Designing a nanobody against a Halobacterial output domain-containing protein

The target is a Halobacterial output domain-containing protein from Natronorubrum, possibly just one of its domains: MKSHYDQQIITDGGTETFIKREPNEPVSQTIIRGIAEIEGVPECNLSPLYNSVEPELLNRLMKHSQRHQSDLSIEFTYEGWTILVRGDKEIKITDDALNCKNS

The starting nanobody, numbered sequentially along its chain: QVQLQESGGGLVQPGGSLTLSCAASGYTFSRSSFGWFRQAPGKENEGVAAISHNGGILTYADSVKGRFTISRDNAKDTVYLRMNSLKPEDTAIYYCASAEGGYSRGQQYDYWGQGTQVTVSS

In silico complex, binder last:
Amino acid sequence: MKSHYDQQIITDGGTETFIKREPNEPVSQTIIRGIAEIEGVPECNLSPLYNSVEPELLNRLMKHSQRHQSDLSIEFTYEGWTILVRGDKEIKITDDALNCKNS
Amino acid sequence: QVQLQESGGGLVQPGGSLTLSCAASGYTFSRSSFGWFRQAPGKENEGVAAISHNGGILTYADSVKGRFTISRDNAKDTVYLRMNSLKPEDTAIYYCASAEGGYSRGQQYDYWGQGTQVTVSS
């Protein structure tokens, strides 16, 4: 018989999660889709990404970075997650709720 | 019914590398998410890494981030855990586990393998 306590450790605070971009998917959509899936909610239940970062400007900046192979990194908070976006790499998210609500 | 078989464990020196495999058989591999767990002597079971059904979401415990990589090969119905920079505290029995359906925080795993021993010792 499985322990319920064992199964919650891997997906709670103190973890590092990576969301892969789908082909031709804008970074802004990758963030929304990934966070919705991790939270187990429909995308429409999330706050607008615009409140945390301008999505079209984020997408254009990342496309420019990819095209020119620049070493660009953008970090911001969305839905209580710290979101790290780099060039053409997976989107990294972390939950710092155990430390503080803004970290 | 889903059956999981781990392999690839063994004895390795600190700083070494090892790759674990989890062969899955059953109805729904491509619709299942997977996780690796470990249990060291005298300690509780600890989640190590998880991967969503399509491989699009990967999660790692802080204790192994930057050292371990989870992956899956849907053509071979196999999940992998590549372990680099191994430390004595990584010594444990490693278990593969699966859950049908999607991936979410607090995921419960329904099927478990028998485990494979990893020993990191000089």

All structures and binding outcomes here come from computation, and none has been measured.

The first candidate makes two replacements, L58G in CDR2 and G106L in CDR3. Leu58 shares a backbone hydrogen bond with target Phe18, and Gly106's backbone bonds to target Thr11. Predicted affinity falls far below that of the starting design, which remains the current lead. No reliable pose emerges. Glycine may loosen the backbone pairing, or leucine may crowd Thr11.

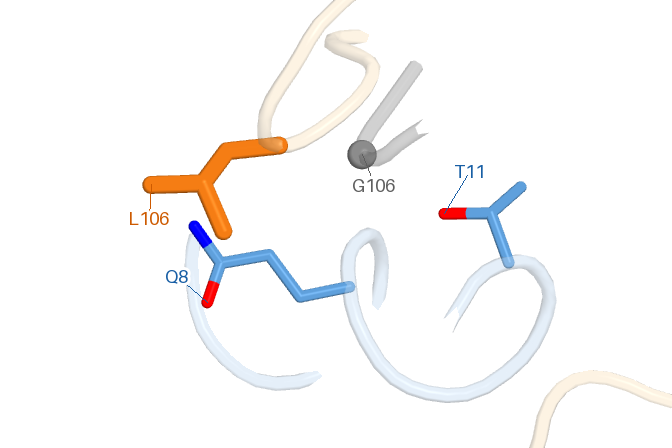
G106L is laid onto the starting pose near target Gln8 and Thr11, with the old side chain gray, the new one orange and target residues blue. In every panel, a dashed line is a polar contact in that particular model; the discussion ignores those that don't recur across predictions.

Next come I57Q and Y109H. Ile57 rests against target Glu37 and Ile38, while Tyr109 touches and hydrogen-bonds to target Gln7. The modelled interface deteriorates severely, leaving no trustworthy pose. Polar glutamine may suit the surface around Ile38 poorly, though histidine could also be responsible.

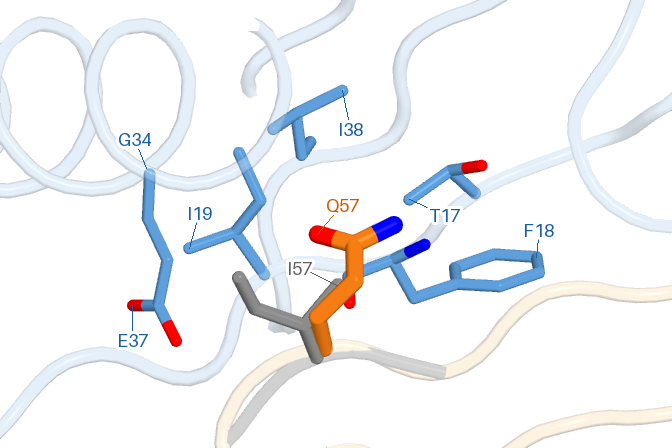
I57Q is laid onto the starting pose near target Ile19, Glu37 and Ile38.

S104I and Q107R alter CDR3, where Ser104 grazes target Thr11, Glu37 and Ile38, and Gln107 grazes target Gln7. Predicted affinity rises, and this becomes the current lead. Ile104 has no consistent contact here, and Arg107 only brushes target Gln7 and Gln8, so the contacts leave the gain unexplained.

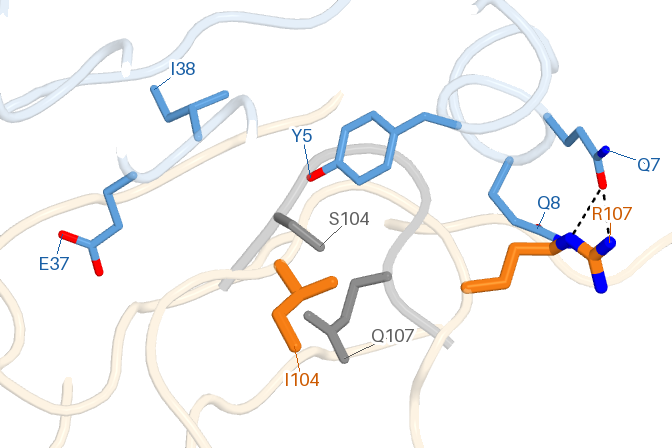
S104I and Q107R appear with target Gln7, Gln8, Glu37 and Ile38.

The next candidate combines L58F, Q108P and Y109F. Leu58 holds its backbone bond to target Phe18, while Gln108 and, by now, Tyr109 lack stable contacts. It scores above the current lead, and all three replacements carry forward. Phe58 keeps the bond and adds packing against target Phe18, Lys20 and Glu90. Pro108 skims target Tyr5, and Phe109 finds no regular partner. The broad aromatic face at 58 is the likeliest contributor, though it is not tested alone.

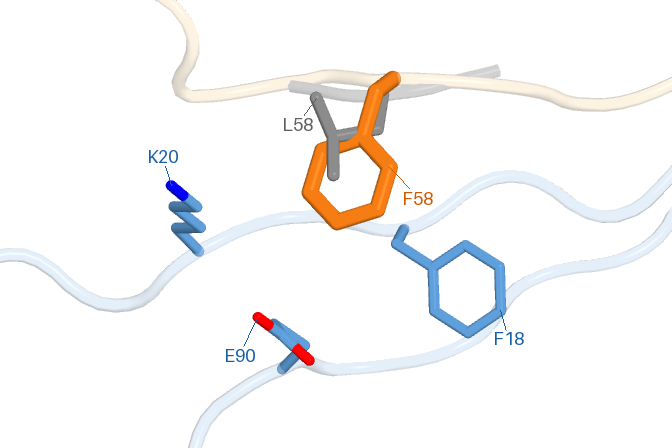
L58F is shown beside target Phe18, Lys20 and Glu90.

G55S, F58V and T59P all lie in CDR2. Gly55 is just within reach of target Lys20, and Phe58 makes the contacts just described. Thr59 touches target Ile10 and Thr17 and hydrogen-bonds to Thr17 and the Glu16 backbone. Predicted affinity falls steeply, and the binder cannot be placed with confidence. Proline lacks threonine's hydroxyl and backbone NH, and valine covers less surface than phenylalanine, so either could undermine this stretch.

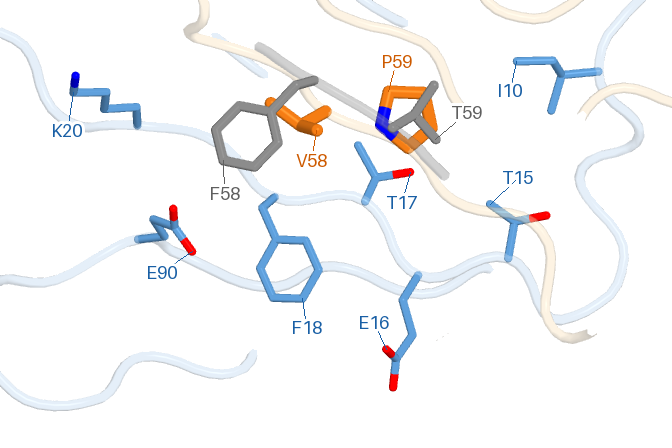
F58V and T59P are drawn with target Glu16, Thr17, Phe18 and Lys20.

T59D alone changes the threonine that sits against target Ile10, Glu16 and Thr17. The candidate scores far below the current lead. Asp59 still touches and bonds to Thr17 but loses the other two partners. A carboxylate is costly to shield from water, and this site probably prefers a neutral side chain.

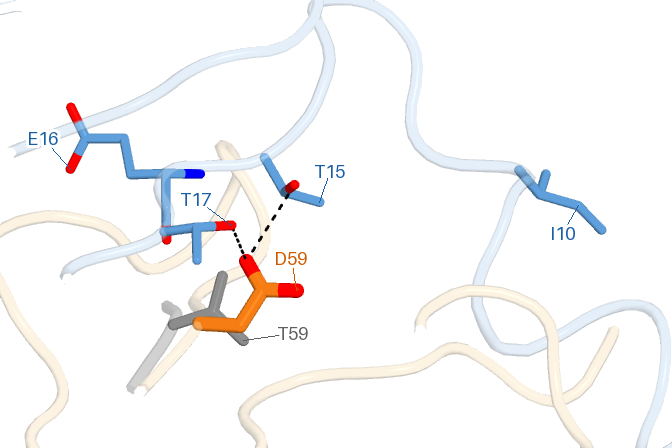
T59D is shown among target Ile10, Thr15, Glu16 and Thr17.

I57L swaps an isomer for the isoleucine now nestled among target Ile19, Gly34, Glu37 and Ile38. The modelled interface deteriorates sharply. Leu57 misses Gly34, binder Phe58 loses target Lys20, and binder Arg105 loses its backbone bond to target Ile38. Both isomers are hydrophobic, so the site seems to select for isoleucine's shape, which branches closer to the backbone.

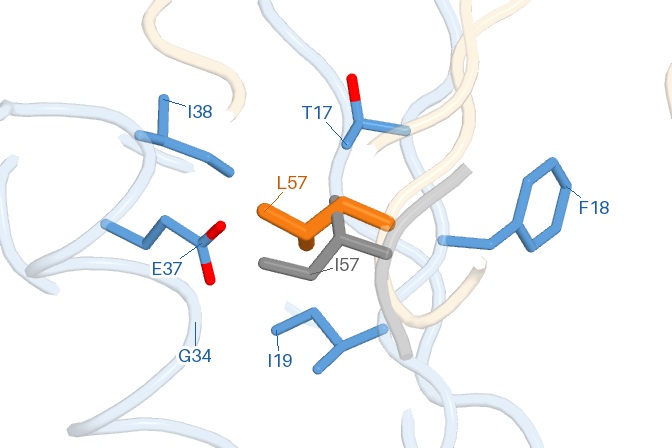
I57L appears with target Ile19, Gly34, Glu37 and Ile38.

In I104M with F109L, the old isoleucine now leans on target Gly40, while the phenylalanine has no lasting contact. Predicted affinity falls. Met104 does not hold Gly40, Leu109 only grazes target Gln7 and Gln8, and binder Arg105 again loses its bond to target Ile38. Flexible methionine may support the loop less well.

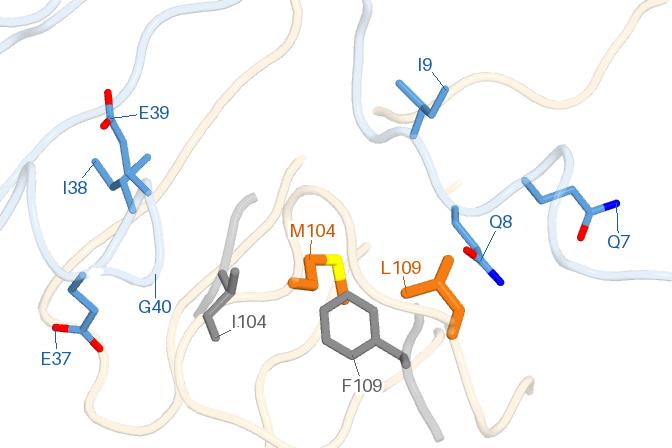
I104M and F109L are drawn with target Gln7, Gln8, Ile38 and Gly40.

A50W and T59Y enlarge two CDR2 residues. Ala50 lightly touches target Ile9, and Thr59 lies against target Ile10, Glu16 and Thr17. This candidate scores well below the current lead and yields no dependable pose. There may be too little room for one or both rings.

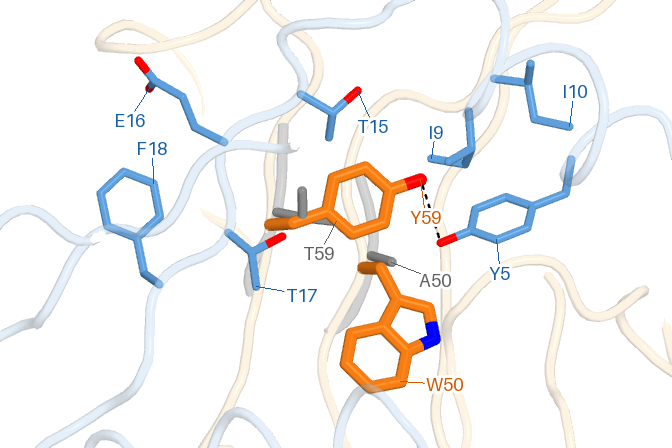
A50W and T59Y are shown near target Ile9, Ile10 and Thr17.

I57K comes with P108L and F109W. Ile57 fills its site by target Ile19 and Ile38, Pro108 skims target Tyr5, and Phe109 has no firm contact. Predicted affinity falls drastically, with no convincing pose. Lysine would put a charge on a largely nonpolar patch, a plausible cause given that glutamine and leucine also appear in weaker candidates.

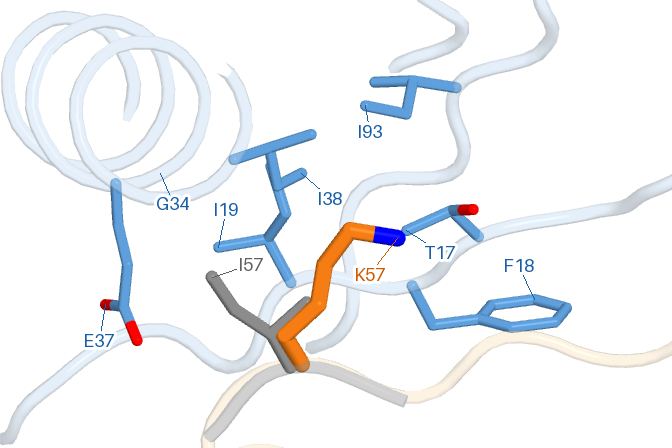
I57K is laid onto the current lead's pose near target Ile19, Glu37 and Ile38.

Another candidate pairs R105D with P108I. Arg105 forms salt bridges with target Glu39 and Asp95, lies on Trp81 and shares a backbone bond with Ile38, whereas Pro108 merely skims target Tyr5. The modelled interface deteriorates greatly. Asp105 only packs against Ile38, and Ile108 brushes target Tyr5 and Asp6. Reversing the charge beside acidic residues probably explains much of the loss.

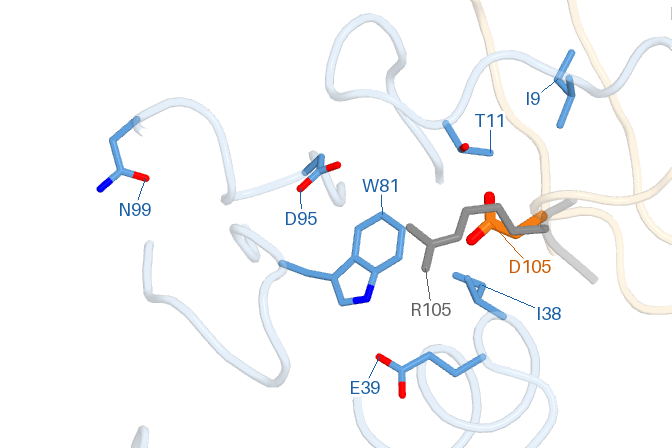
R105D appears with target Ile38, Glu39, Trp81 and Asp95.

S52D replaces a CDR2 serine in glancing contact with target Glu37. Predicted affinity is essentially unchanged, and the current lead stays. Asp52 brings a like charge near Glu37, while binder Phe37 gains contact with target Ile10. The effects may cancel, or water may screen the repulsion.

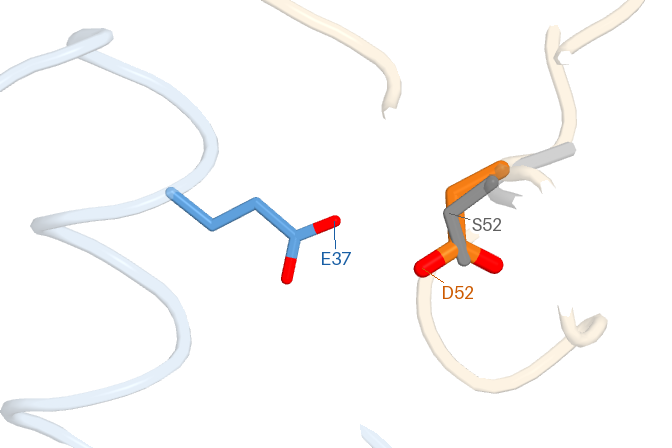
S52D is shown beside target Glu37.

G102R, I104F and F109I revisit CDR3. Gly102 grazes target Glu37, Ile104 touches target Gly40, and Phe109 has no regular partner. The candidate scores below the current lead. Arg102 gains a salt bridge with Glu37, Phe104 touches target Ile9 instead of Gly40, and Ile109 remains unengaged. Binder Arg105 loses its bonds to target Ile38 and Asp95, which may outweigh the new salt bridge.

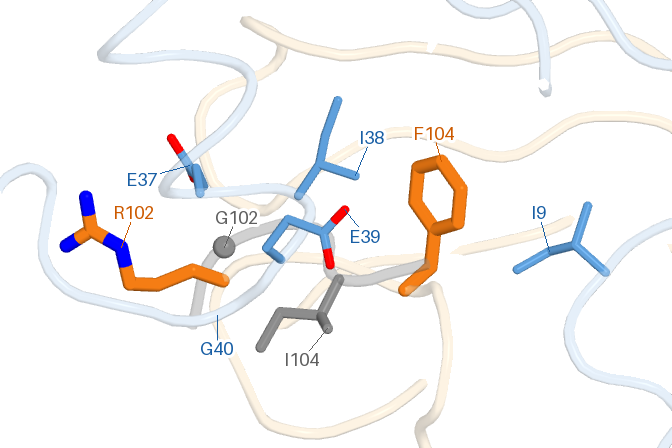
G102R and I104F are drawn with target Ile9, Glu37 and Gly40.

S33L changes a CDR1 serine that has no consistent contact with the target. The modelled interface improves, making this the current lead. Leu33 packs against target Ile9, and the likely benefit is that the two nonpolar side chains shield each other from water. Binder Asn45 also gains a hydrogen bond to target His4, while binder Thr59 trades its bond to the target's Glu16 backbone for contact with Thr15.

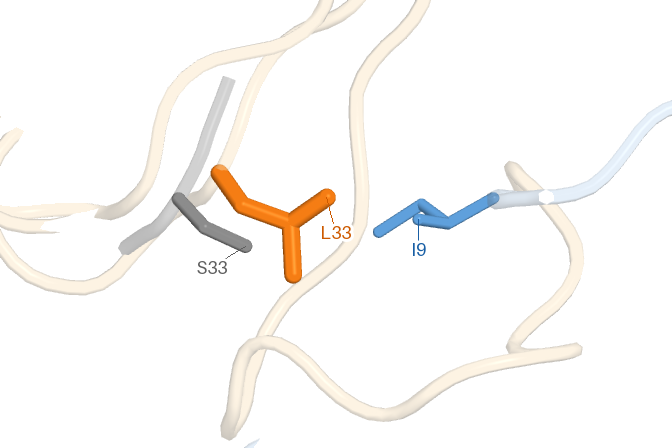
S33L is shown next to target Ile9.

G56R, F58L and Y103F follow. Gly56 shares a backbone bond with target Lys20, and Phe58 covers target Phe18, Lys20 and Glu90. Tyr103 touches target Ile9 and Glu37, bonding to the latter through its backbone. Predicted affinity falls a long way, and the pose shifts. Arg56 adds contacts along target Lys20, Arg21 and Glu22, but Leu58 stops packing on Phe18 and Glu90, and Phe103 loses Ile9. The lost packing may matter, though no single replacement can be blamed.

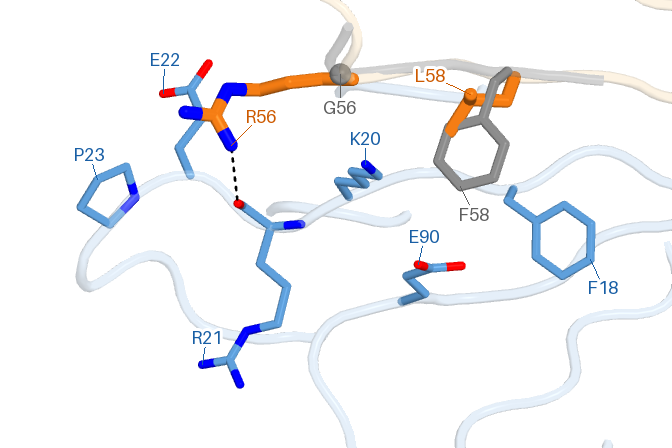
G56R and F58L appear with target Phe18, Lys20, Glu22 and Glu90.

F58M, G102S and R105L affect the ring on target Phe18, the glycine near target Glu37 and the arginine bridging target Glu39 and Asp95. The result scores far below the current lead. Met58 keeps its backbone bond but packs only on target Lys20, and Ser102 has no stable contact. Leu105 holds target Ile38 and Trp81 but cannot form salt bridges. Nonpolar bulk seems a poor substitute for the ring, the charge or both.

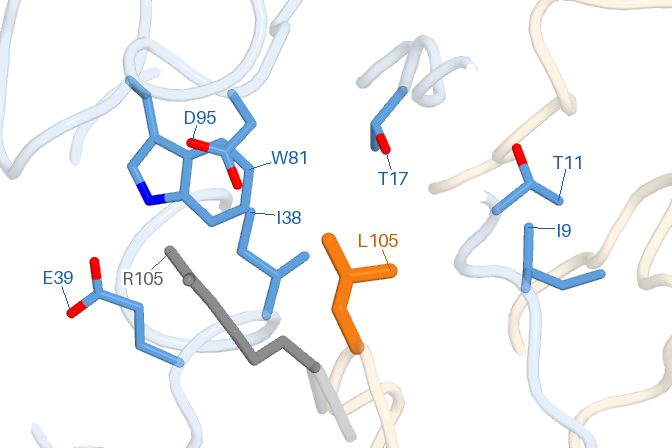
R105L is drawn with target Ile38, Glu39, Trp81 and Asp95.

G56W alone replaces the glycine whose backbone bonds to target Lys20. Predicted affinity falls. Trp56 preserves the bond and adds packing along target Lys20, Arg21 and Glu22, so the contacts do not explain the decline. Glycine may allow a backbone shape that both tryptophan and arginine strain.

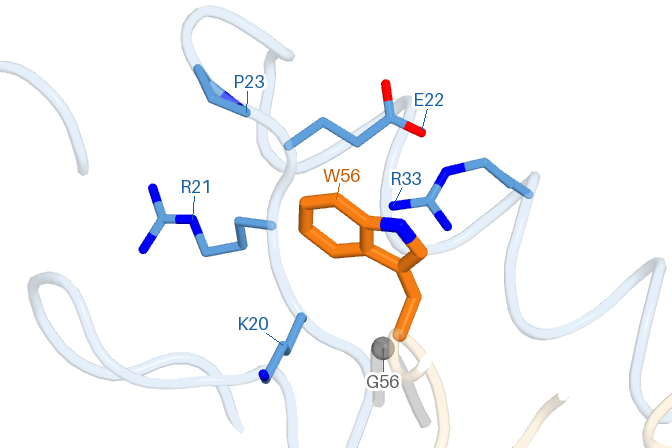
G56W is shown beside target Lys20, Arg21 and Glu22.

F58A and T59S trim the ring that covers target Phe18, Lys20 and Glu90 and the threonine against target Thr15 and Thr17. The modelled interface deteriorates badly, and no credible pose remains. Serine retains a hydroxyl, which suggests that the missing ring, the missing methyl group or both supply important packing.

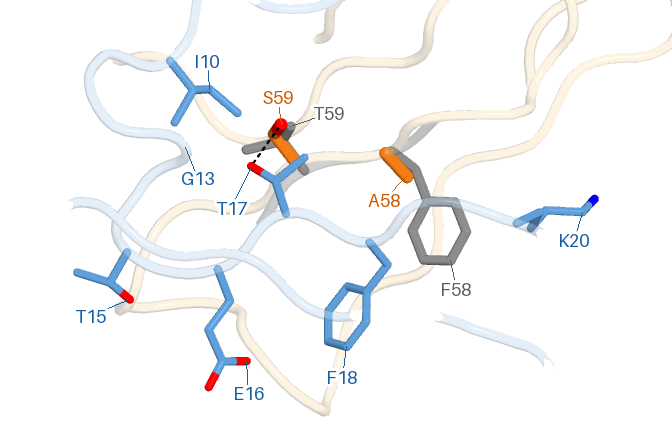
F58A and T59S appear with target Thr15, Thr17, Phe18 and Lys20.

I104L changes only the isoleucine resting on target Gly40. It scores below the current lead. Leu104 just brushes the target from Glu37 to Gly40, and binder Asn45 loses its bond to target His4. As with methionine and phenylalanine, firm contact with Gly40 disappears, suggesting that isoleucine's shape fits better.

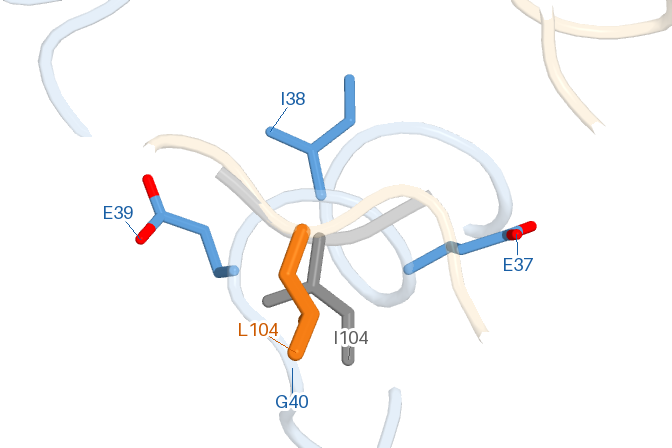
I104L is drawn with target Glu37, Ile38, Glu39 and Gly40.

The best design overall carries S33L, L58F, S104I, Q107R, Q108P and Y109F. It has a confidently modelled interface and a predicted affinity far above that of the starting design: QVQLQESGGGLVQPGGSLTLSCAASGYTFSRSLFGWFRQAPGKENEGVAAISHNGGIFTYADSVKGRFTISRDNAKDTVYLRMNSLKPEDTAIYYCASAEGGYIRGRPFDYWGQGTQVTVSS

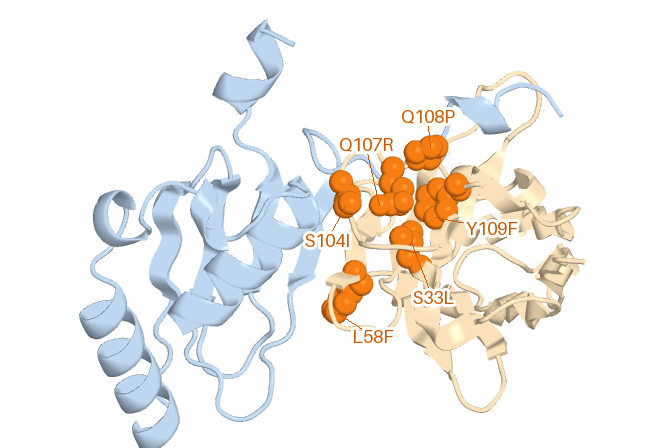
The whole final complex shows the target in pale blue, the binder in pale orange and the side chains that differ from the start as orange spheres.

Against this target, the predictions favor backbone pairing from binder Gly56, Phe58, Tyr60 and Asp62 to target Lys20, Phe18, Glu16 and Gly14. Along that stretch they prefer glycine at 56, isoleucine at 57 against target Ile19 and Ile38, an aromatic ring at 58, and neutral threonine at 59 for target Thr17. In CDR3 they favor isoleucine at 104 on target Gly40 and a long, positive side chain at 105 for target Glu39, Trp81 and Asp95. Target Ile9 rewards a hydrophobic partner at 33. In the final model, binder Arg107 and Phe109 also pair with the backbones of target Ile9 and Gln7, though their individual contributions are unknown.

The predictions argue against bulk at 56, negative charge at 59, and even leucine in place of either isoleucine. With less certainty, since those replacements come in combinations, they also disfavor losing the ring at 58 or the charge at 105.